The target is a bacterial CopG family transcriptional regulator.

Target sequence: MATTPFSFRIDTDTKAKLEEWAVRENRSASSLAQLAIDEYLDQKAYKRECILQALDEAKKGVFISENAMDAWVDSWGTDNELPAPDPDIFPDKSAA

Starting binder: SAFYNPLKIALQLLKINMSKSSIKAFYNKVREAFRDGDKKELKKALKEMLEALEEVYPDDDDVDEAAEEIREFIESL

Computed backbone of the complex, before any changes:
């Protein structure tokens, strides 16, 4: 992906810590800063995606069963941790 | 049911910043109260989960919107 210059002021102590960690991890300080920014933005995007998905599912009238929730929660900490469940309860589809 | 959709979101958000065992405890309290038909205990368990969300994500408008879904469910009980 293309890169572009971006500069800003940073606390001297924060910059020193960033440079120290960069040396320990054998990376440039700018590379480490990029990773930290990416992680922050990814977490923020994930939160928003979870909320928007739930609102969309409620709007469509599709829901999640107790069994799907139980399976998901029970999988936590196992080798086969399941993703958050998709809806498995749908509106009546009687084609009458 | 409509009940489990906001619960899924609460669990996903808490999982980012809390231990899985703590979050399982919240889920288990809610599930047992729901299975027992104990509306008073169900409201209490959901309010405890809601307080945890607001503690982990103070001043987060998106989380506040999701939390409002849970509050509306509590009031419908």
């Amino acid at each position: 992906m293309a890169t572009t210059p971006f500069s800003f002021r940073i606390d001297t102590d924060t910059k020193a810590k960033l440079e120290e960690w960069a040396v320990r991890e054998n990376r440039s300080a700018s590379s480490l800063a990029q990773l930290a920014i990416d992680e922050y933005l990814d977490q923020k995007a994930y939160k928003r995606e979870c909320i928007l998905q739930a609102l969309d599912e409620a709007k469509k009238g599709v829901f999640i069963s107790e069994n799907a929730m139980d399976a998901w929660v029970d999988s936590w900490g196992t080798d086969n941790e399941l993703p958050a469940p998709d809806p498995d309860i749908f509106p009546d589809k009687s084609a009458a | 049911s409509a009940f489990y959709n906001p619960l899924k979101i609460a669990l996903q958000l808490l999982k980012i910043n809390m231990s899985k065992s703590s979050i399982k405890a919240f889920y288990n309290k809610v599930r047992e109260a729901f299975r027992d038909g104990d509306k008073k205990e169900l409201k209490k368990a959901l309010k405890e989960m809601l307080e945890a969300l607001e503690e982990v994500y103070p001043d987060d408008d998106d989380v506040d919107e999701a939390a409002e879904e849970i509050r509306e469910f509590i009031e419908s009980l």

All structures and effects here come from computer prediction, and no binding was measured.

## Trial 1: Lys20

Binder Lys20, in helix 2, rests on target Trp76 and forms a salt bridge with target Glu81. Is Lys20Ser a good or bad idea? Neither: predicted binding holds about steady. Serine keeps the Trp76 contact, and the bridge seems dispensable, perhaps because binder Lys15 also pairs with Glu81. The starting design remains the reference, the best so far.

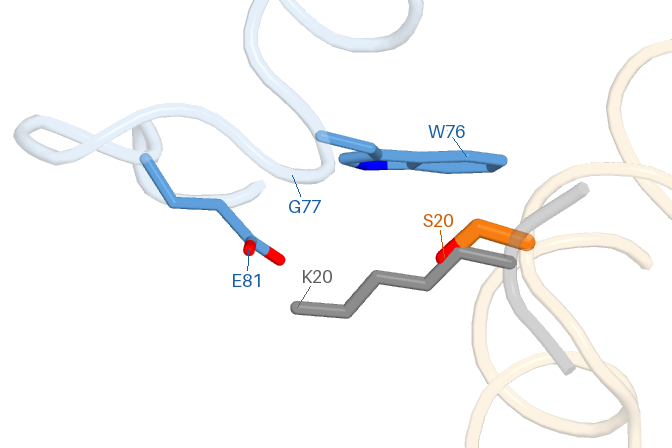
Lys20Ser near target Trp76 and Glu81, with the old side chain gray, the new one orange and target residues blue. Throughout, dashed lines are the polar contacts of just the one model drawn; the text follows the consensus of the predictions, so the two can differ.

## Trial 2: Ala2, Lys8, Val63

In binder helix 1, Ala2 touches target Phe63, while Lys8 pairs with target Glu57, lies against Ile64 and Met69, and hydrogen-bonds to Pro85's backbone. Binder Val63, in helix 4, grazes target Lys47 and Ile51. What is expected of Ala2Ser, Lys8Met and Val63Ser together? Probably diminished binding, with no reliable placement of the binder. Losing lysine's polar contacts is one possible cause.

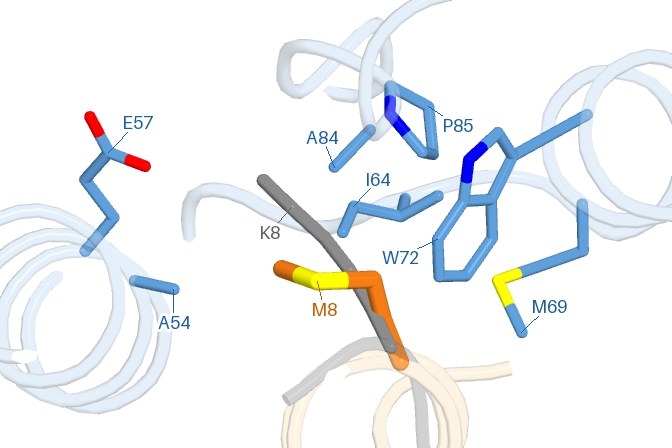
Lys8Met with target Glu57, Ile64, Met69 and Pro85.

## Trial 3: Lys8, Asp60, Ala66

Binder Lys8 pairs with target Glu57, the binder's loop residue Asp60 pairs with target Lys47, and its helix 4 residue Ala66 brushes target Ile51. How do Lys8Phe, Asp60Val and Ala66Val affect binding? The prediction is reduced binding and an uncertain pose. Removing two salt-bridging charges may be responsible.

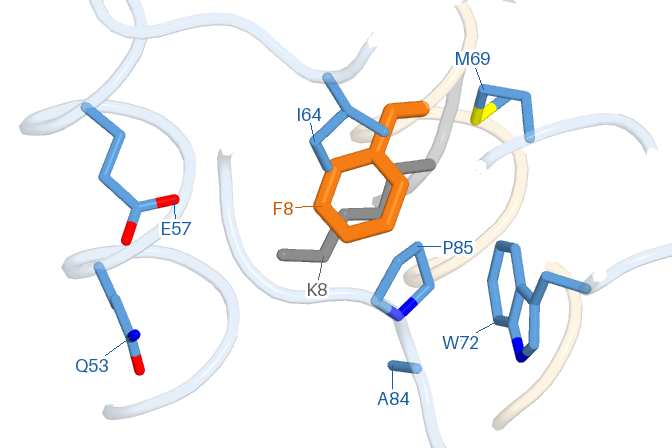
Lys8Phe with target Glu57, Ile64, Met69 and Trp72.

## Trial 4: Leu11

Binder Leu11, in helix 1, nestles against target Trp72 and Trp76. Good idea or bad: Leu11His? Bad, by prediction: binding drops and the pose becomes unreliable. A polar ring probably suits these aromatic surfaces less than leucine does.

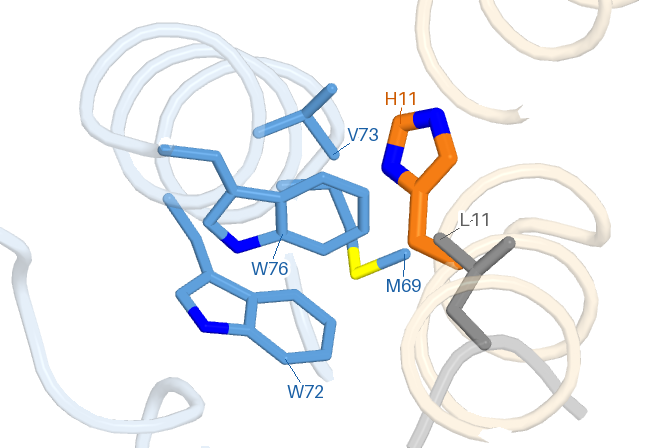
Leu11His laid onto the reference pose, beside target Trp72 and Trp76.

## Trial 5: Ile9

Binder Ile9, in helix 1, meets target Ala54. What should Ile9Val do? Probably improve binding. Valine only skims target Cys50, Ile51 and Ala54; being one carbon smaller may let the helix settle more comfortably. This variant becomes the reference.

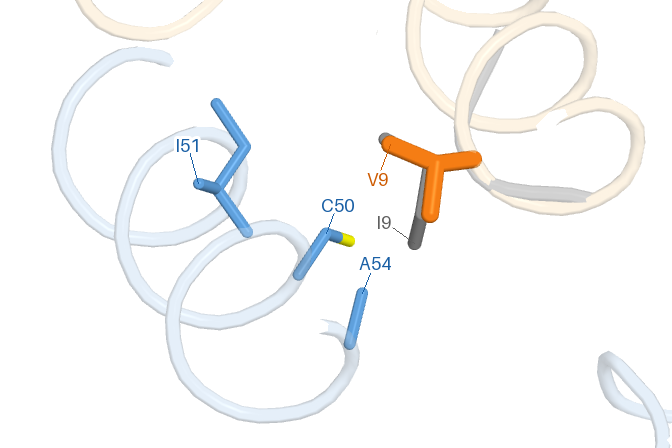
Ile9Val with target Cys50, Ile51 and Ala54.

## Trial 6: Lys8, Gln12, Ala66

Binder Lys8 pairs with target Glu57, and binder Gln12, a helical turn along, contacts target Cys50, Trp72 and Ala84. Binder Ala66 now has no lasting contact. What follows from Lys8Glu, Gln12Lys and Ala66Leu? Greatly reduced predicted binding, without a dependable pose. Repulsion between the new glutamate and target Glu57 is plausible, though not tested alone.

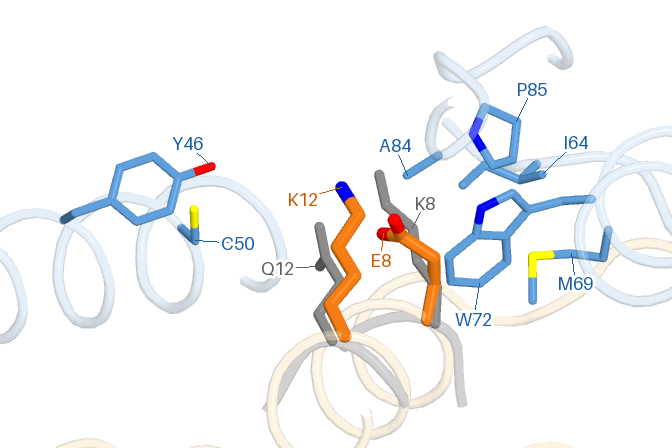
Lys8Glu and Gln12Lys with target Cys50, Ile64, Trp72 and Ala84.

## Trial 7: Gln12, Ile16, Asn17

Along binder helix 1, Gln12 contacts target Cys50, Trp72 and Ala84, Ile16 meets target Gln43 and Tyr46, and Asn17 grazes that glutamine. Are Gln12Ser, Ile16His and Asn17Gln a good idea? No, modelled binding drops. Serine scarcely reaches target Trp72 and Ala84, the other two hold no contact, and binder Asn5 and Lys8 lose some packing. The helix appears to sit more loosely.

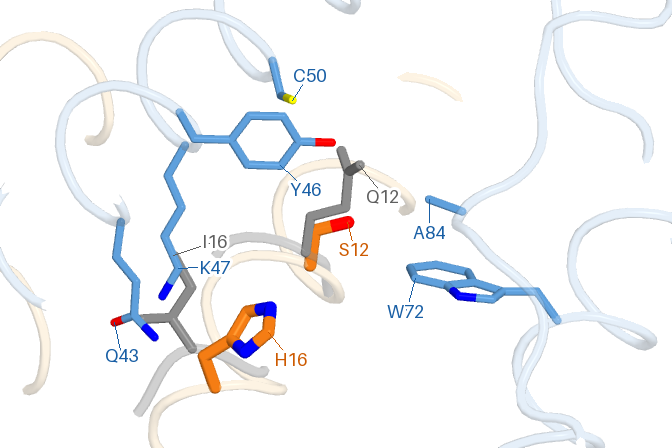
Gln12Ser and Ile16His with target Gln43, Tyr46, Cys50 and Trp72.

## Trial 8: Gln12, Lys15, Glu65

Besides binder Gln12, next to target Trp72, this trial changes binder Lys15, which touches target Trp76 and pairs with Glu81, and helix 4's Glu65, which brushes target Ile51 and Leu55. What is expected of Gln12Trp, Lys15Phe and Glu65Phe? Probably unchanged binding, though in a different pose. Binder Trp12 meets target Trp76, binder Phe15 has no lasting partner, and binder Phe65 lies against target Arg48, Ile51 and Leu52. New packing may offset the losses. The reference stays.

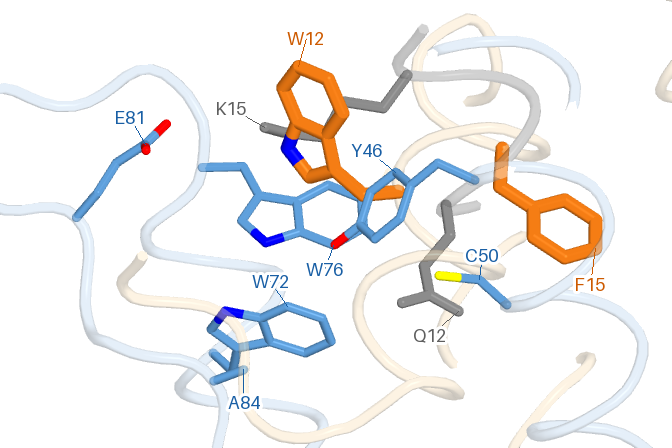
Gln12Trp and Lys15Phe with target Trp72, Trp76 and Glu81.

## Trial 9: Ser1, Tyr27, Asp60

The binder's terminal Ser1 skims target Phe63, Ile64 and Ile89. Its Tyr27, in helix 2, covers target Met69 and Val73 and hydrogen-bonds to Asp70, while its Asp60 pairs with target Lys47. How do Ser1Trp, Tyr27Ile and Asp60Gln fare? Predicted binding is much reduced, and the placement is uncertain. Isoleucine lacks tyrosine's hydroxyl and glutamine lacks aspartate's charge, but any of the three mutations could matter.

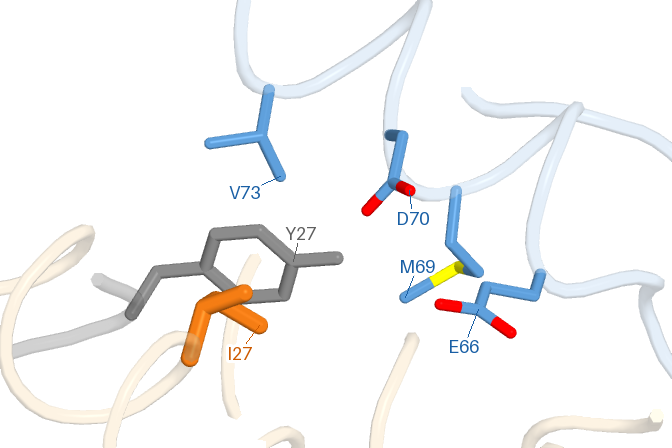
Tyr27Ile with target Met69, Asp70 and Val73.

## Trial 10: Asn5

Binder Asn5, in helix 1, hydrogen-bonds to the backbone of target loop residues Val62 and Ile64 and touches Phe63. Is Asn5Glu good or bad for binding? Very bad in the prediction, which finds no trustworthy pose. Asparagine's amide both donates and accepts hydrogen bonds; the longer, charged glutamate only accepts, and so probably cannot match this backbone.

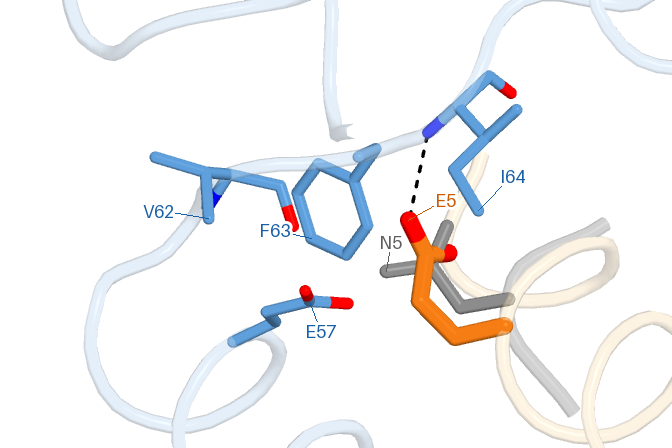
Asn5Glu with target Val62, Phe63 and Ile64.

## Trial 11: Met49, Val63, Phe73

Binder Met49 (helix 3) and Phe73 (helix 4) make no regular target contact, and binder Val63 grazes target Lys47 and Ile51. What should Met49Val, Val63Ser and Phe73Glu do? Probably improve binding greatly. None of the new residues engages the target consistently, yet binder Leu13 gains target Cys50, binder Tyr27 bonds to target Asp70's backbone, and binder Arg31 gains a salt bridge with target Asp74. The effect seems indirect, perhaps through the binder's own helix packing, and no single mutation can be credited. All three join Ile9Val in the new reference.

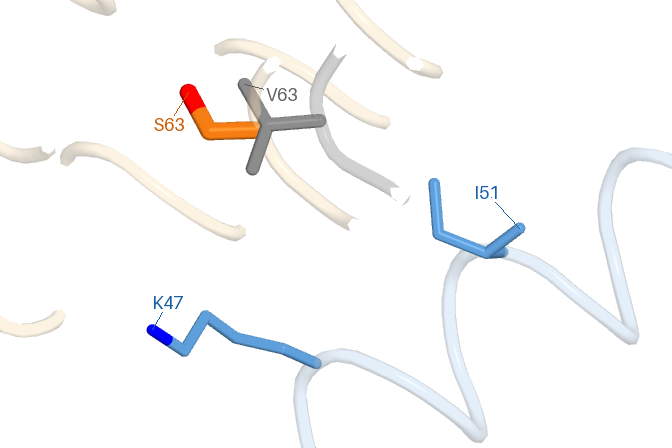
Val63Ser with target Lys47 and Ile51.

## Trial 12: Arg35

Binder Arg35, in helix 2, forms salt bridges with target Glu66 and Asp70. What is the consequence of Arg35Met? Reduced binding is predicted. Methionine just brushes Glu66, suggesting that a long side chain needs positive charge to serve this acidic patch.

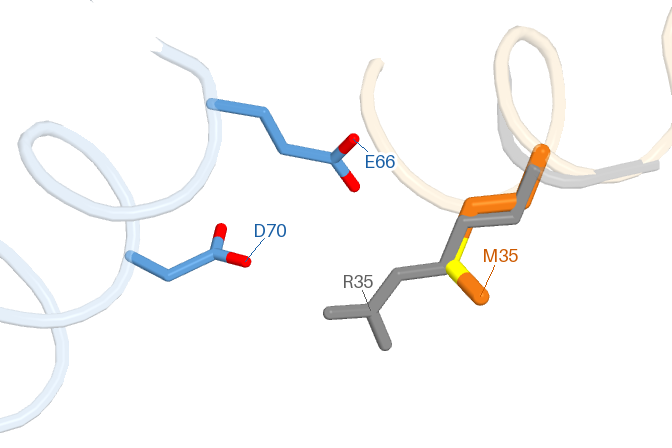
Arg35Met with target Glu66 and Asp70.

## Trial 13: Arg31

A turn earlier, binder Arg31 pairs with target Asp70 and Asp74. Good idea or bad: Arg31Ile? Bad; computed binding falls sharply. Isoleucine touches target Glu66 but makes neither bridge, and binder Ile16, Phe34 and Asp62 lose packing contacts. The arginine probably helps position the whole binder.

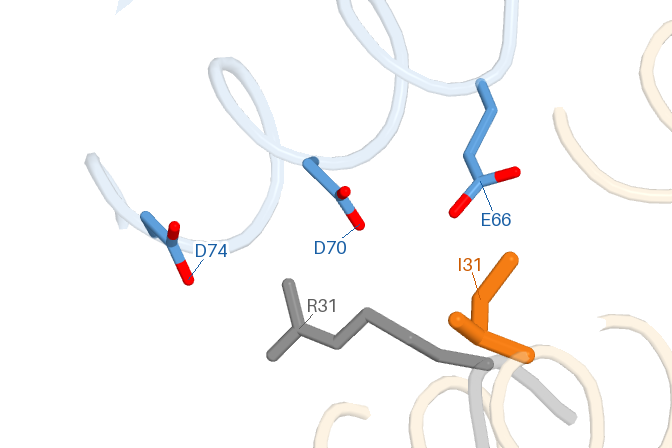
Arg31Ile with target Glu66, Asp70 and Asp74.

## Trial 14: Ala2, Leu11, Asn17

In binder helix 1, Ala2 touches target Phe63, Leu11 meets target Trp72 and Trp76, and Asn17 skims target Gln43. What is expected of Ala2Trp, Leu11Lys and Asn17His? Probably much diminished binding, with no settled pose. As with Leu11His, a polar group between the tryptophans may be costly, though the other mutations could contribute.

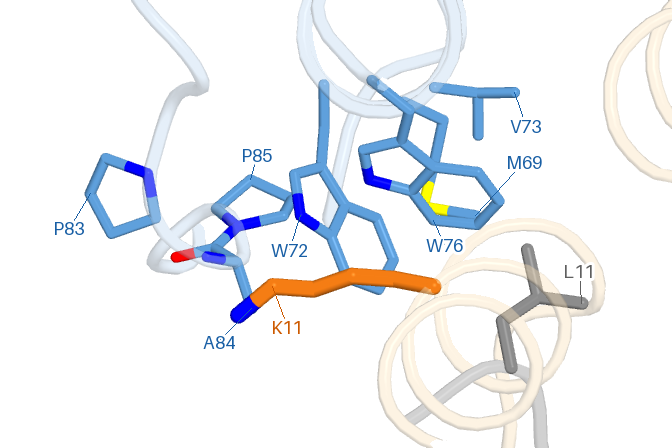
Leu11Lys laid onto the reference pose, beside target Trp72 and Trp76.

## Trial 15: Tyr4

Binder Tyr4, in helix 1, lies across target Ile64, Glu66 and Met69. How does Tyr4Lys affect binding? The prediction is a large reduction. Lysine touches target Phe63 instead. Binder Ser1 and Phe3 gain backbone hydrogen bonds to the target, but binder Asn5 loses both of its own. The aromatic ring likely keeps this end of the binder in register.

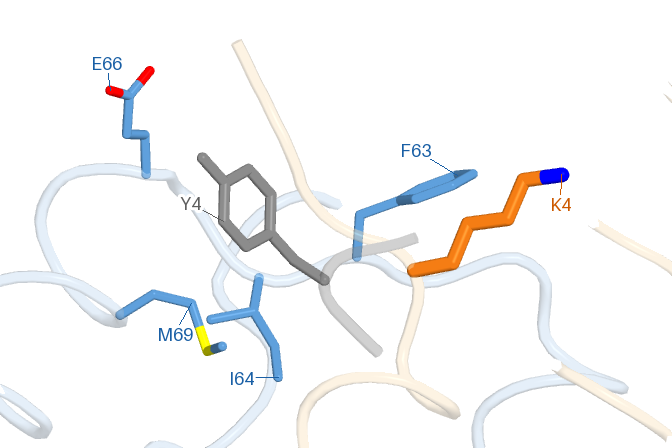
Tyr4Lys with target Phe63, Ile64, Glu66 and Met69.

## Trial 16: Tyr57

Binder Tyr57, in a loop, leans on target Lys47. Is Tyr57Asp a good or bad idea? Neither, really: predicted binding barely moves. Aspartate forms a salt bridge with Lys47, and binder Asp60 sits against the lysine too. One contact apparently substitutes for another, and the reference keeps its tyrosine.

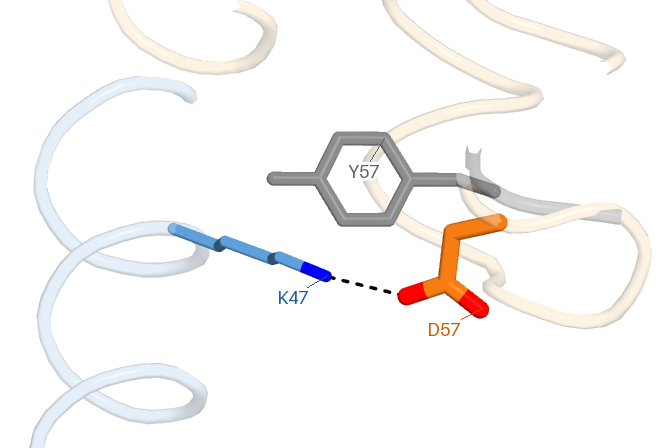
Tyr57Asp with target Lys47.

## Trial 17: Lys8

Binder Lys8 pairs with target Glu57, bonds to Pro85's backbone, and runs alongside Ile64, Met69, Trp72 and Pro85. What should Lys8Met do on its own? Probably weaken binding greatly. Methionine preserves the packing but loses both polar links. Binder Asn5 and Val9 gain contacts, while binder Gln12, Leu13 and Ile16 lose some. The charged tip seems essential, consistent with the earlier setbacks whenever Lys8 was replaced.

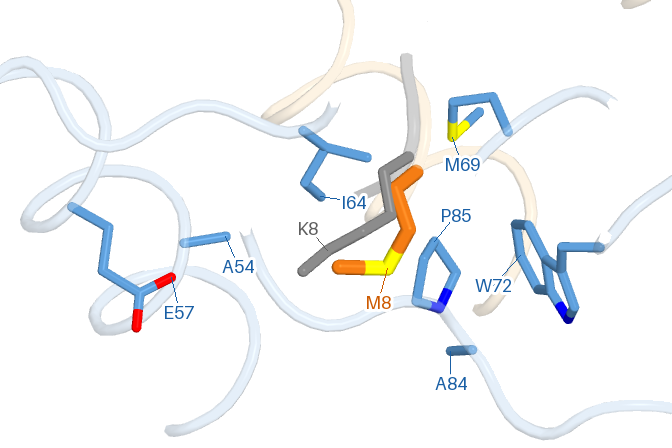
Lys8Met with target Glu57, Ile64, Met69, Trp72 and Pro85.

## What the predictions favor

The best design is the trial 11 variant, carrying Ile9Val, Met49Val, Val63Ser and Phe73Glu. Its modelled interface is confident, and its predicted binding is far better than the start's.

Final binder: SAFYNPLKVALQLLKINMSKSSIKAFYNKVREAFRDGDKKELKKALKEVLEALEEVYPDDDDSDEAAEEIREEIESL

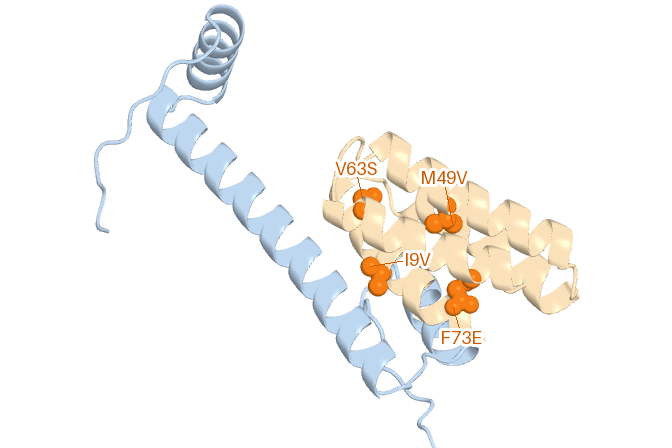
The final complex, with the target pale blue, the binder pale orange and side chains that differ from the start as orange spheres.

In binder helix 1, the predictions favor an aromatic ring at position 4 against target Ile64 and Met69, asparagine at 5 for the target's loop backbone, and lysine at 8 for target Glu57 and Pro85. They prefer valine to isoleucine at 9, and nonpolar leucine at 11 against target Trp72 and Trp76. In helix 2, they favor arginines at 31 and 35 facing target Glu66, Asp70 and Asp74. Binder Gln12, Ile16 and Tyr27 also look useful, but were changed only in combinations.

Binder positions 20 and 57 tolerate the substitutions tried, and changes outside the main contacts can help considerably. The predictions warn against swapping the charges at 8, 31 and 35 for nonpolar groups, putting polar side chains at 11, or disturbing the Tyr4 and Asn5 pair.